Student: What is the target?

Tutor: It is YciH, a stress response translation initiation inhibitor from a Thermoproteota archaeon, or possibly one domain of it. The site is mostly helical, with hydrophobic side chains bordered by charged ones.

Student: Here is the target sequence: MGGEFLNSGSEEDIFSIGEILESLDKEQRKIKIRSEKRKFGKDVTVIEGISEESAPEITKHLKSKLACGGTYKNGRIELQGAHKLAVKQILQSLGYPEENIILVD

The starting binder is this nanobody: EVQLVESGGGLVRAGGSLRLSCAASLRTSDVDLIFMGWFRQDPGKEREFVAAINTILGRTSYPDSVKGRFTISKDNARNAVYLQMNNLKPEDTAVYYCAVADGPNGVGIRFDYWGQGTQVTVSS

Co-folded model of the target and the binder:
């Protein structure tokens, strides 16, 4: 009984993840990701456009996934190191559409 | 691989409340437990979406049938989600299933991991 029903994958049994994602994200913010050099030539990845409501948990998630230091301050998430492409990929996994994520030189 | 275990179901009178729990355990999987949800099904009927949460962003979604009565929440430290069900009605009677999707960027555009379900029965 249980396994076949739960794993059938029929259209009647499953909501598409895309429809769920659209209902979970009501704002279409543009996210900008840039690289910066700081004192002593250290690389920093800066992310702008994340809502203040979401930023603390996203910062924690990014630090964990990238095993790096970071903080959220003054409307920006700052991560130690050069992580521009990796951050884009992680934000996409959280449900941000690719067209809303802009890599800035 | 994700294993999901639901608990908290039972018999309750109309107007009552129940809180369902879904504990997720990761064995050797890379699943991030980002998109989790609750679904329900009566015998002989189609499966119905009940609630979903993005566990990182904290965003939630509900159909009109439960909006205002049910609340999904998360405990990321325990890899768990909960469904608080208030003002229960006989039509809420069903088996409730917890589910996890394997992220939006992979081939998994569906909730791919499911629990065994927990029975909720609401008597008039």
């Amino acid at each position: 009984m249980g396994g076949e029903f739960l794993n059938s994958g029929s259209e009647e049994d499953i909501f598409s993840i895309g429809e769920i994602l659209e209902s979970l994200d009501k704002e279409q913010r543009k996210i900008k990701i840039r690289s910066e050099k700081r004192k002593f030539g250290k690389d920093v990845t800066v992310i702008e456009g994340i809502s203040e409501e979401s930023a603390p948990e996203i910062t924690k998630h990014l630090k964990s996934k990238l095993a790096c230091g970071g903080t959220y301050k003054n409307g920006r998430i700052e991560l130690q190191g050069a992580h521009k492409l990796a951050v884009k990929q992680i934000l996409q996994s959280l449900g941000y559409p690719e067209e809303n994520i802009i890599l800035v030189d | 691989e994700v294993q999901l275990v639901e608990s908290g179901g039972g018999l309750v009178r109309a107007g009552g409340s129940l809180r369902l729990s879904c504990a997720a355990s990761l064995r050797t999987s890379d699943v991030d437990l980002i998109f989790m949800g609750w679904f329900r099904q009566d015998p002989g009927k189609e499966r119905e979406f009940v609630a979903a949460i993005n566990t990182i962003l904290g965003r939630t979604s509900y159909p009109d049938s439960v909006k205002g009565r049910f609340t999904i929440s998360k405990d990321n430290a325990r890899n768990a989600v909960y469904l608080q069900m208030n003002n229960l009605k006989p039509e809420d009677t069903a088996v409730y299933y917890c589910a996890v999707a394997d992220g939006p960027n992979g081939v998994g555009i569906r909730f791919d991991y499911w629990g065994q379900g927990t029975q909720v029965t609401v008597s008039s």

How should I read the results?

Tutor: All structures and binding outcomes here are computed predictions, with nothing measured experimentally. Numbering is sequential along each chain, rather than by an antibody scheme. Each step is compared with the incumbent, the best design so far.

Student: The first step combines D32Y and N105Y. The binder's D32, in CDR1, forms a salt bridge with target K65, while N105, in CDR3, has no lasting contact. How does the pair alter recognition?

Tutor: Predicted recognition worsens, and no reliable pose emerges. Tyrosine cannot supply the negative charge that pairs with K65, a plausible cost, but either substitution could be responsible.

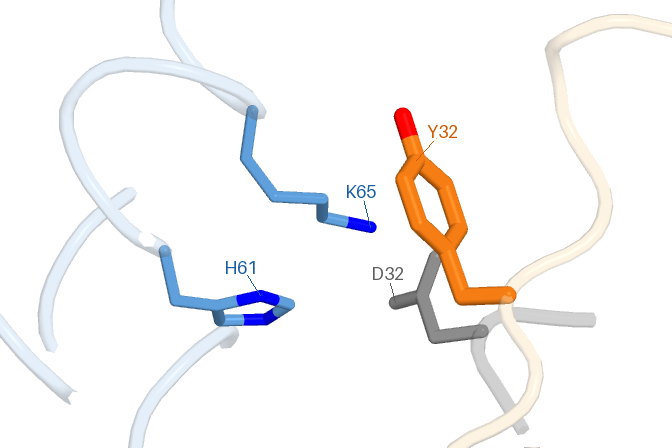
D32Y near target H61 and K65, with the old side chain gray, the new one orange and target residues blue. Each close-up shows one of several predicted models, with close polar atoms joined by dashes; the text follows the consensus of the predictions, so the two can differ.

Student: In CDR2, I56 rests against target E57, H61 and L94. Is binding preserved in the I56Y variant?

Tutor: No, predicted binding is reduced. The complex has no trustworthy pose, so I can only infer that the large ring fits poorly where isoleucine sits.

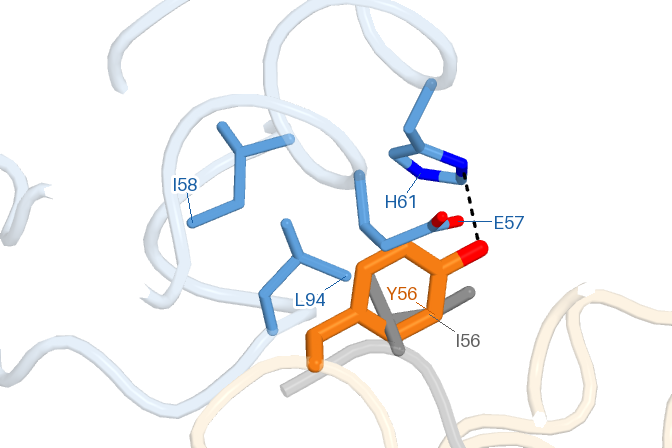
I56Y with target E57, I58, H61 and L94.

Student: R59, also in CDR2, lies against target L24 and forms a salt bridge with E27. Would you expect R59K to destabilise the complex?

Tutor: No, predicted stability stays about the same. Lysine still touches L24, though the bridge disappears, as does binder F35's contact with target I17. That bridge seems dispensable here, and the incumbent stays.

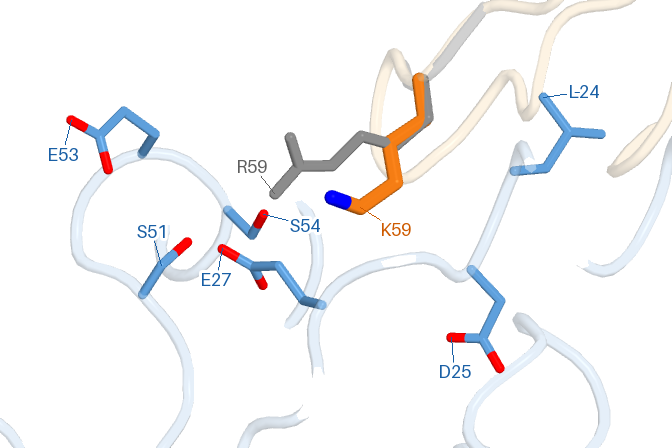
R59K with target L24, D25, E27, S51, E53 and S54.

Student: If N105H were made, at that CDR3 position without a lasting contact, would binding suffer?

Tutor: No, it is predicted to hold steady. Histidine does not engage the target either, which probably explains the indifference, although binder W114 loses touch with target L6. It is not kept.

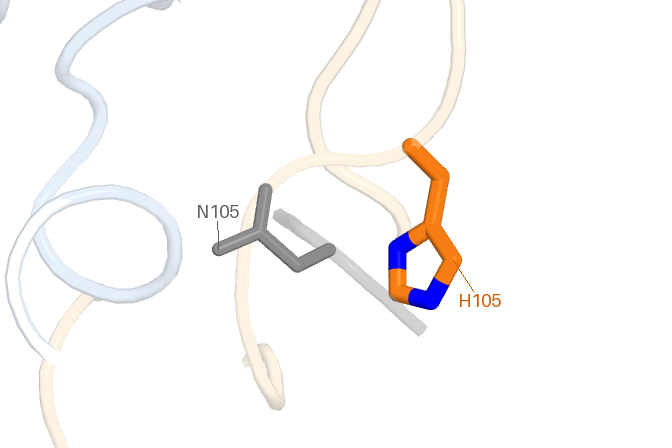
N105H, with the old binder overlaid on the new pose and no target residue close enough to draw.

Student: I109, in CDR3, leans on target I17. Would I109G be a setback?

Tutor: No, the prediction is an advance, and it becomes the incumbent. The pose shifts, and G109 makes a backbone-to-backbone hydrogen bond with I17. Binder F39 and A52 reach target I20 and L21, and binder S61 bonds to the I20 backbone, while binder P104 and W114 lose contacts. Removing the side chain probably lets the main chain approach closely enough to bond.

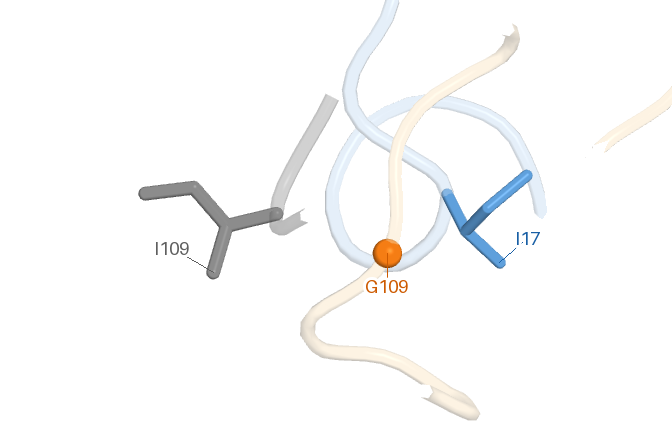
I109G with target I17.

Student: L33, in CDR1, has no persistent contact with the target. How does L33P alter recognition?

Tutor: Predicted recognition worsens sharply, leaving no dependable pose. Proline restricts the backbone and removes an amide hydrogen, so it may distort a loop whose neighbouring residues do touch the target.

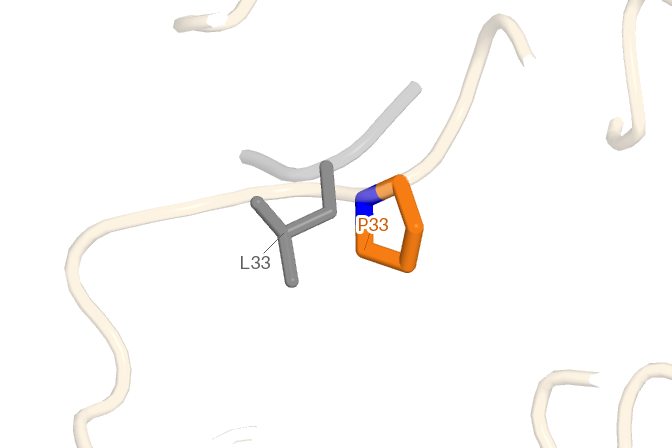
L33P, with no target residue close enough to draw.

Student: Next come L57I and G106S. In CDR2, L57 touches target L24 and I58; in CDR3, G106 grazes I17, Q92 and S93. Is binding preserved?

Tutor: No, predicted binding is greatly reduced. In a shifted pose, I57 meets target S54, I58 and Y96, with a backbone hydrogen bond to S54, and S106 only brushes I17. Despite some gains elsewhere, binder V107 loses its backbone bond with target G18, and binder A52 leaves L21. Either substitution might disturb the fit of its loop.

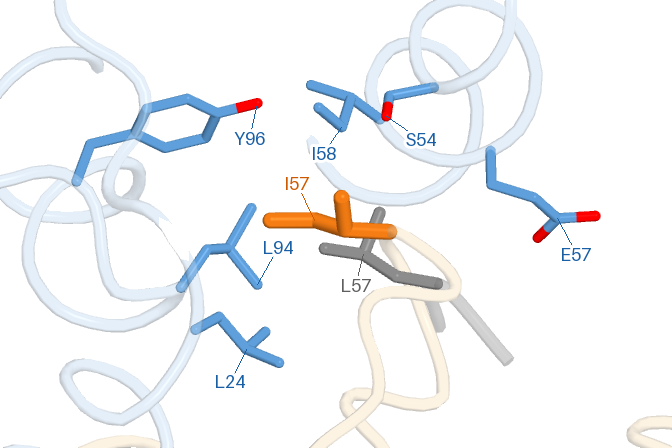
L57I with target L24, S54, E57, I58, L94 and Y96.

Student: N54, in CDR2, hydrogen-bonds to the backbone of target L94. Would you expect N54H to destabilise the complex?

Tutor: No, the complex is predicted to be stabilised, making this the incumbent. Histidine keeps that bond and adds packing against target I20 and L94. As the pose shifts, binder I56 and L57 gain contacts with target E57 and S54, while framework F39 and R47 lose some. The ring probably helps by covering hydrophobic surface while still donating a hydrogen bond.

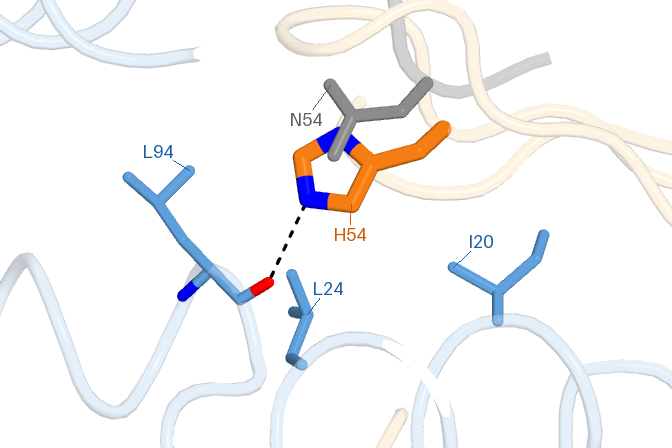
N54H with target I20, L24 and L94.

Student: Take I56T with R110K. I56 sits against target E57, H61 and L94, and R110, in CDR3, now has no stable contact. Would binding suffer?

Tutor: Yes, predicted binding suffers badly. Yet T56 touches the same residues, and K110 remains unengaged. The contacts do not explain the loss, and this step alone cannot assign it.

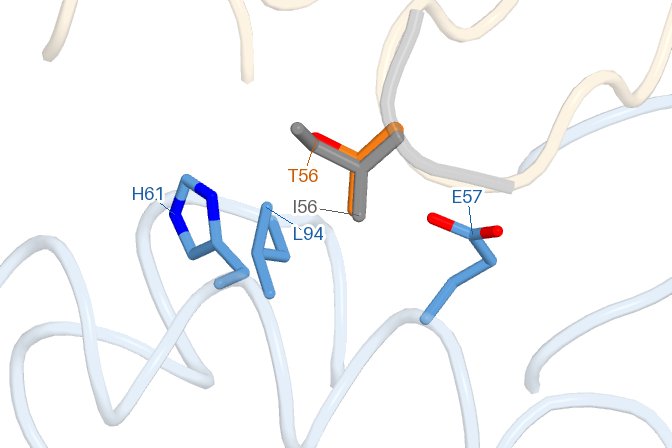
I56T, from the paired substitution, with target E57, H61 and L94.

Student: Would I56T alone, replacing that same isoleucine, be a setback?

Tutor: Yes, predicted binding is far worse, so this substitution suffices for a large loss. T56 keeps H61 and L94 but misses E57 here. Threonine is smaller and more polar; considering tyrosine too, the position seems to need a medium-sized aliphatic side chain.

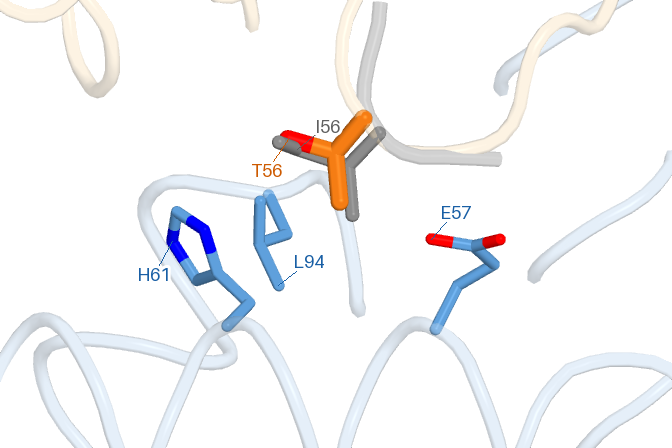
I56T alone, with target E57, H61 and L94.

Student: Now S61L with G106L. In CDR2, S61 hydrogen-bonds to target E19 and the S16 backbone, and touches I20. G106 skims I17 and L21. How does recognition change?

Tutor: It worsens in the prediction. L61 lies against S16, E19 and I20 without the hydrogen bonds, L106 makes only glancing contacts, and binder I56 leaves E57. Losing serine's hydroxyl may matter, but so may losing glycine's flexibility.

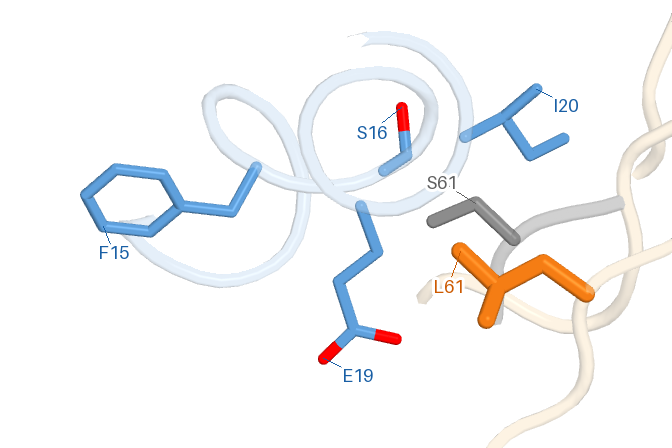
S61L with target F15, S16, E19 and I20.

Student: G103, in CDR3, just brushes target S93. Is binding preserved in the G103P variant?

Tutor: Yes, predicted binding is essentially preserved. P103 has no consistent contact, though in the shifted pose binder F49 gains a backbone hydrogen bond to target E12, and binder F111 meets D13. The loop apparently tolerates proline, but the incumbent stands.

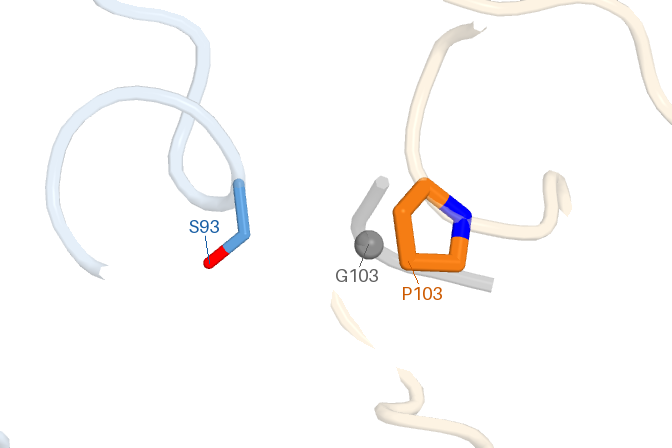
G103P with target S93.

Student: F35, in CDR1, nestles against target I17 and L21. Would you expect F35Y to destabilise the complex?

Tutor: Yes, it is predicted to be less stable. Y35 keeps I17 but loses L21, and new framework contacts with target D13 and L6 do not compensate. The added hydroxyl probably suits this hydrophobic patch poorly.

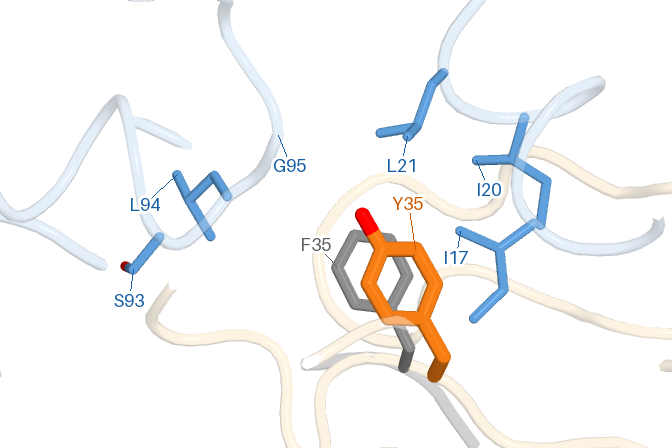
F35Y with target I17, I20, L21, S93, L94 and G95.

Student: Suppose I34Y and G103P are made together. I34, in CDR1, touches target L94, and G103 grazes S93. Would binding suffer?

Tutor: No, predicted binding improves, and both substitutions enter the incumbent. The pose shifts: Y34 hydrogen-bonds to target H61 and lies against H61, S93 and L94, while P103 settles on S93. Binder F35 gains L94, and F49 bonds to E12. Since G103P alone changes little, tyrosine's broad ring and hydroxyl probably drive the gain, though they may need the proline.

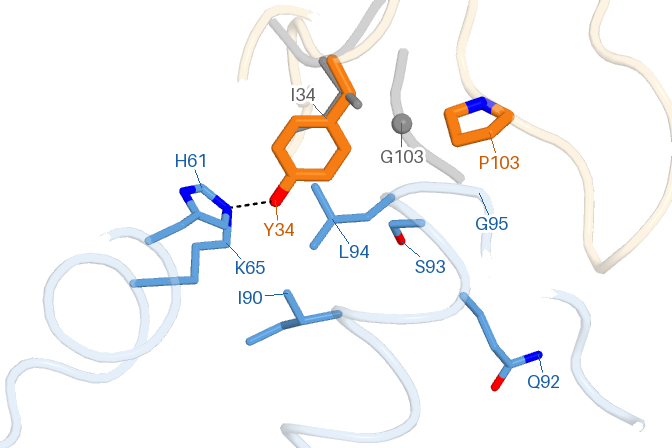
I34Y and G103P with target H61, K65, I90, Q92, S93, L94 and G95.

Student: V31, in CDR1, makes no regular contact with the target. Would V31I be a setback?

Tutor: No, in the prediction it is more like standing still. I31 stays off the target too, so the extra carbon probably matters little. Binder Q41, Y97 and W114 pick up target F5 without evident benefit, and the incumbent remains.

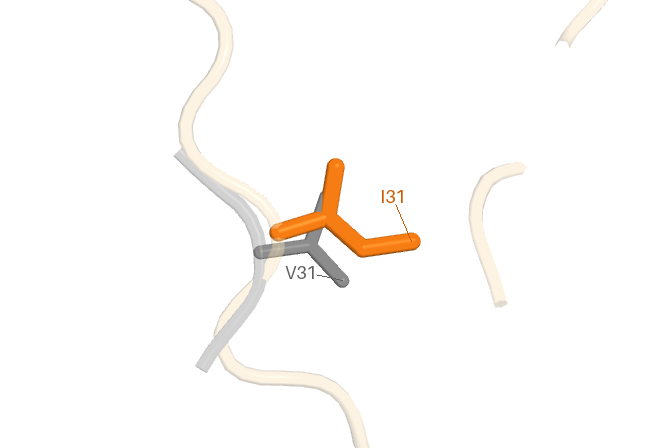
V31I, with no target residue close enough to draw.

Student: Consider S61W with F111T. S61 hydrogen-bonds to target E19 and touches I20, while F111, in CDR3, rests on I17. How does the pair alter recognition?

Tutor: Predicted recognition worsens greatly. W61 touches I20 and S23 without the E19 bond, and T111 leaves the target. The pose shifts, and binder H54 loses its packing against I20 and L94. Crowding by tryptophan, loss of phenylalanine's ring, or both could be the cause.

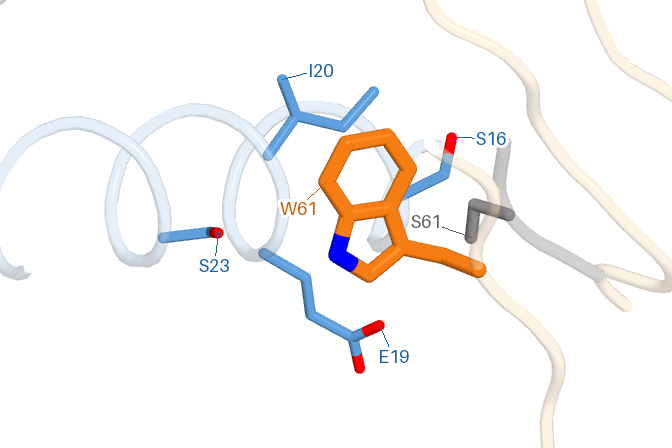
S61W with target S16, E19, I20 and S23.

Student: Which design is best overall?

Tutor: The one carrying I109G, N54H, I34Y and G103P. Its predicted binding is far better than the start's, with a confidently modelled interface. Its sequence is: EVQLVESGGGLVRAGGSLRLSCAASLRTSDVDLYFMGWFRQDPGKEREFVAAIHTILGRTSYPDSVKGRFTISKDNARNAVYLQMNNLKPEDTAVYYCAVADPPNGVGGRFDYWGQGTQVTVSS

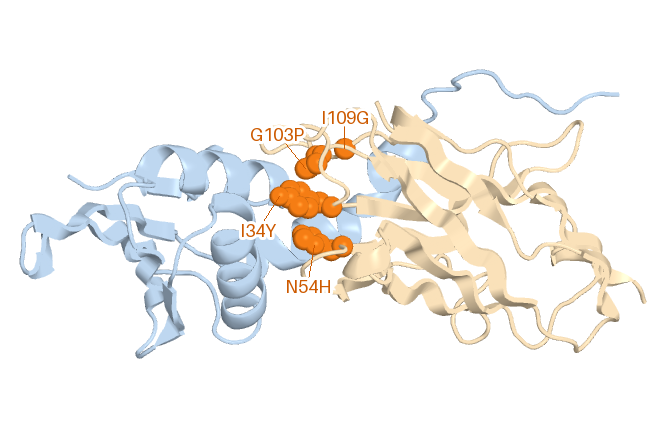
The final complex, with the target pale blue, the binder pale orange and side chains that differ from the start as orange spheres.

Student: So what does this target want from a binder?

Tutor: The predictions favor covering its hydrophobic I17, I20, L21 and L94 while hydrogen-bonding around them. On the binder, that means phenylalanine at 35, a medium aliphatic side chain like isoleucine at 56, and rings that both pack and bond: histidine at 54 and tyrosine at 34, alongside proline at 103. Glycine is favored at 109, seemingly for close backbone approach.

Paired substitutions give weaker support for keeping the binder's D32, L57, S61, G106 and F111. Binder positions 31, 59 and 105 tolerate the modest changes tried. The predictions disfavor proline at 33, a hydroxyl on the ring at 35, and either tyrosine or threonine at 56.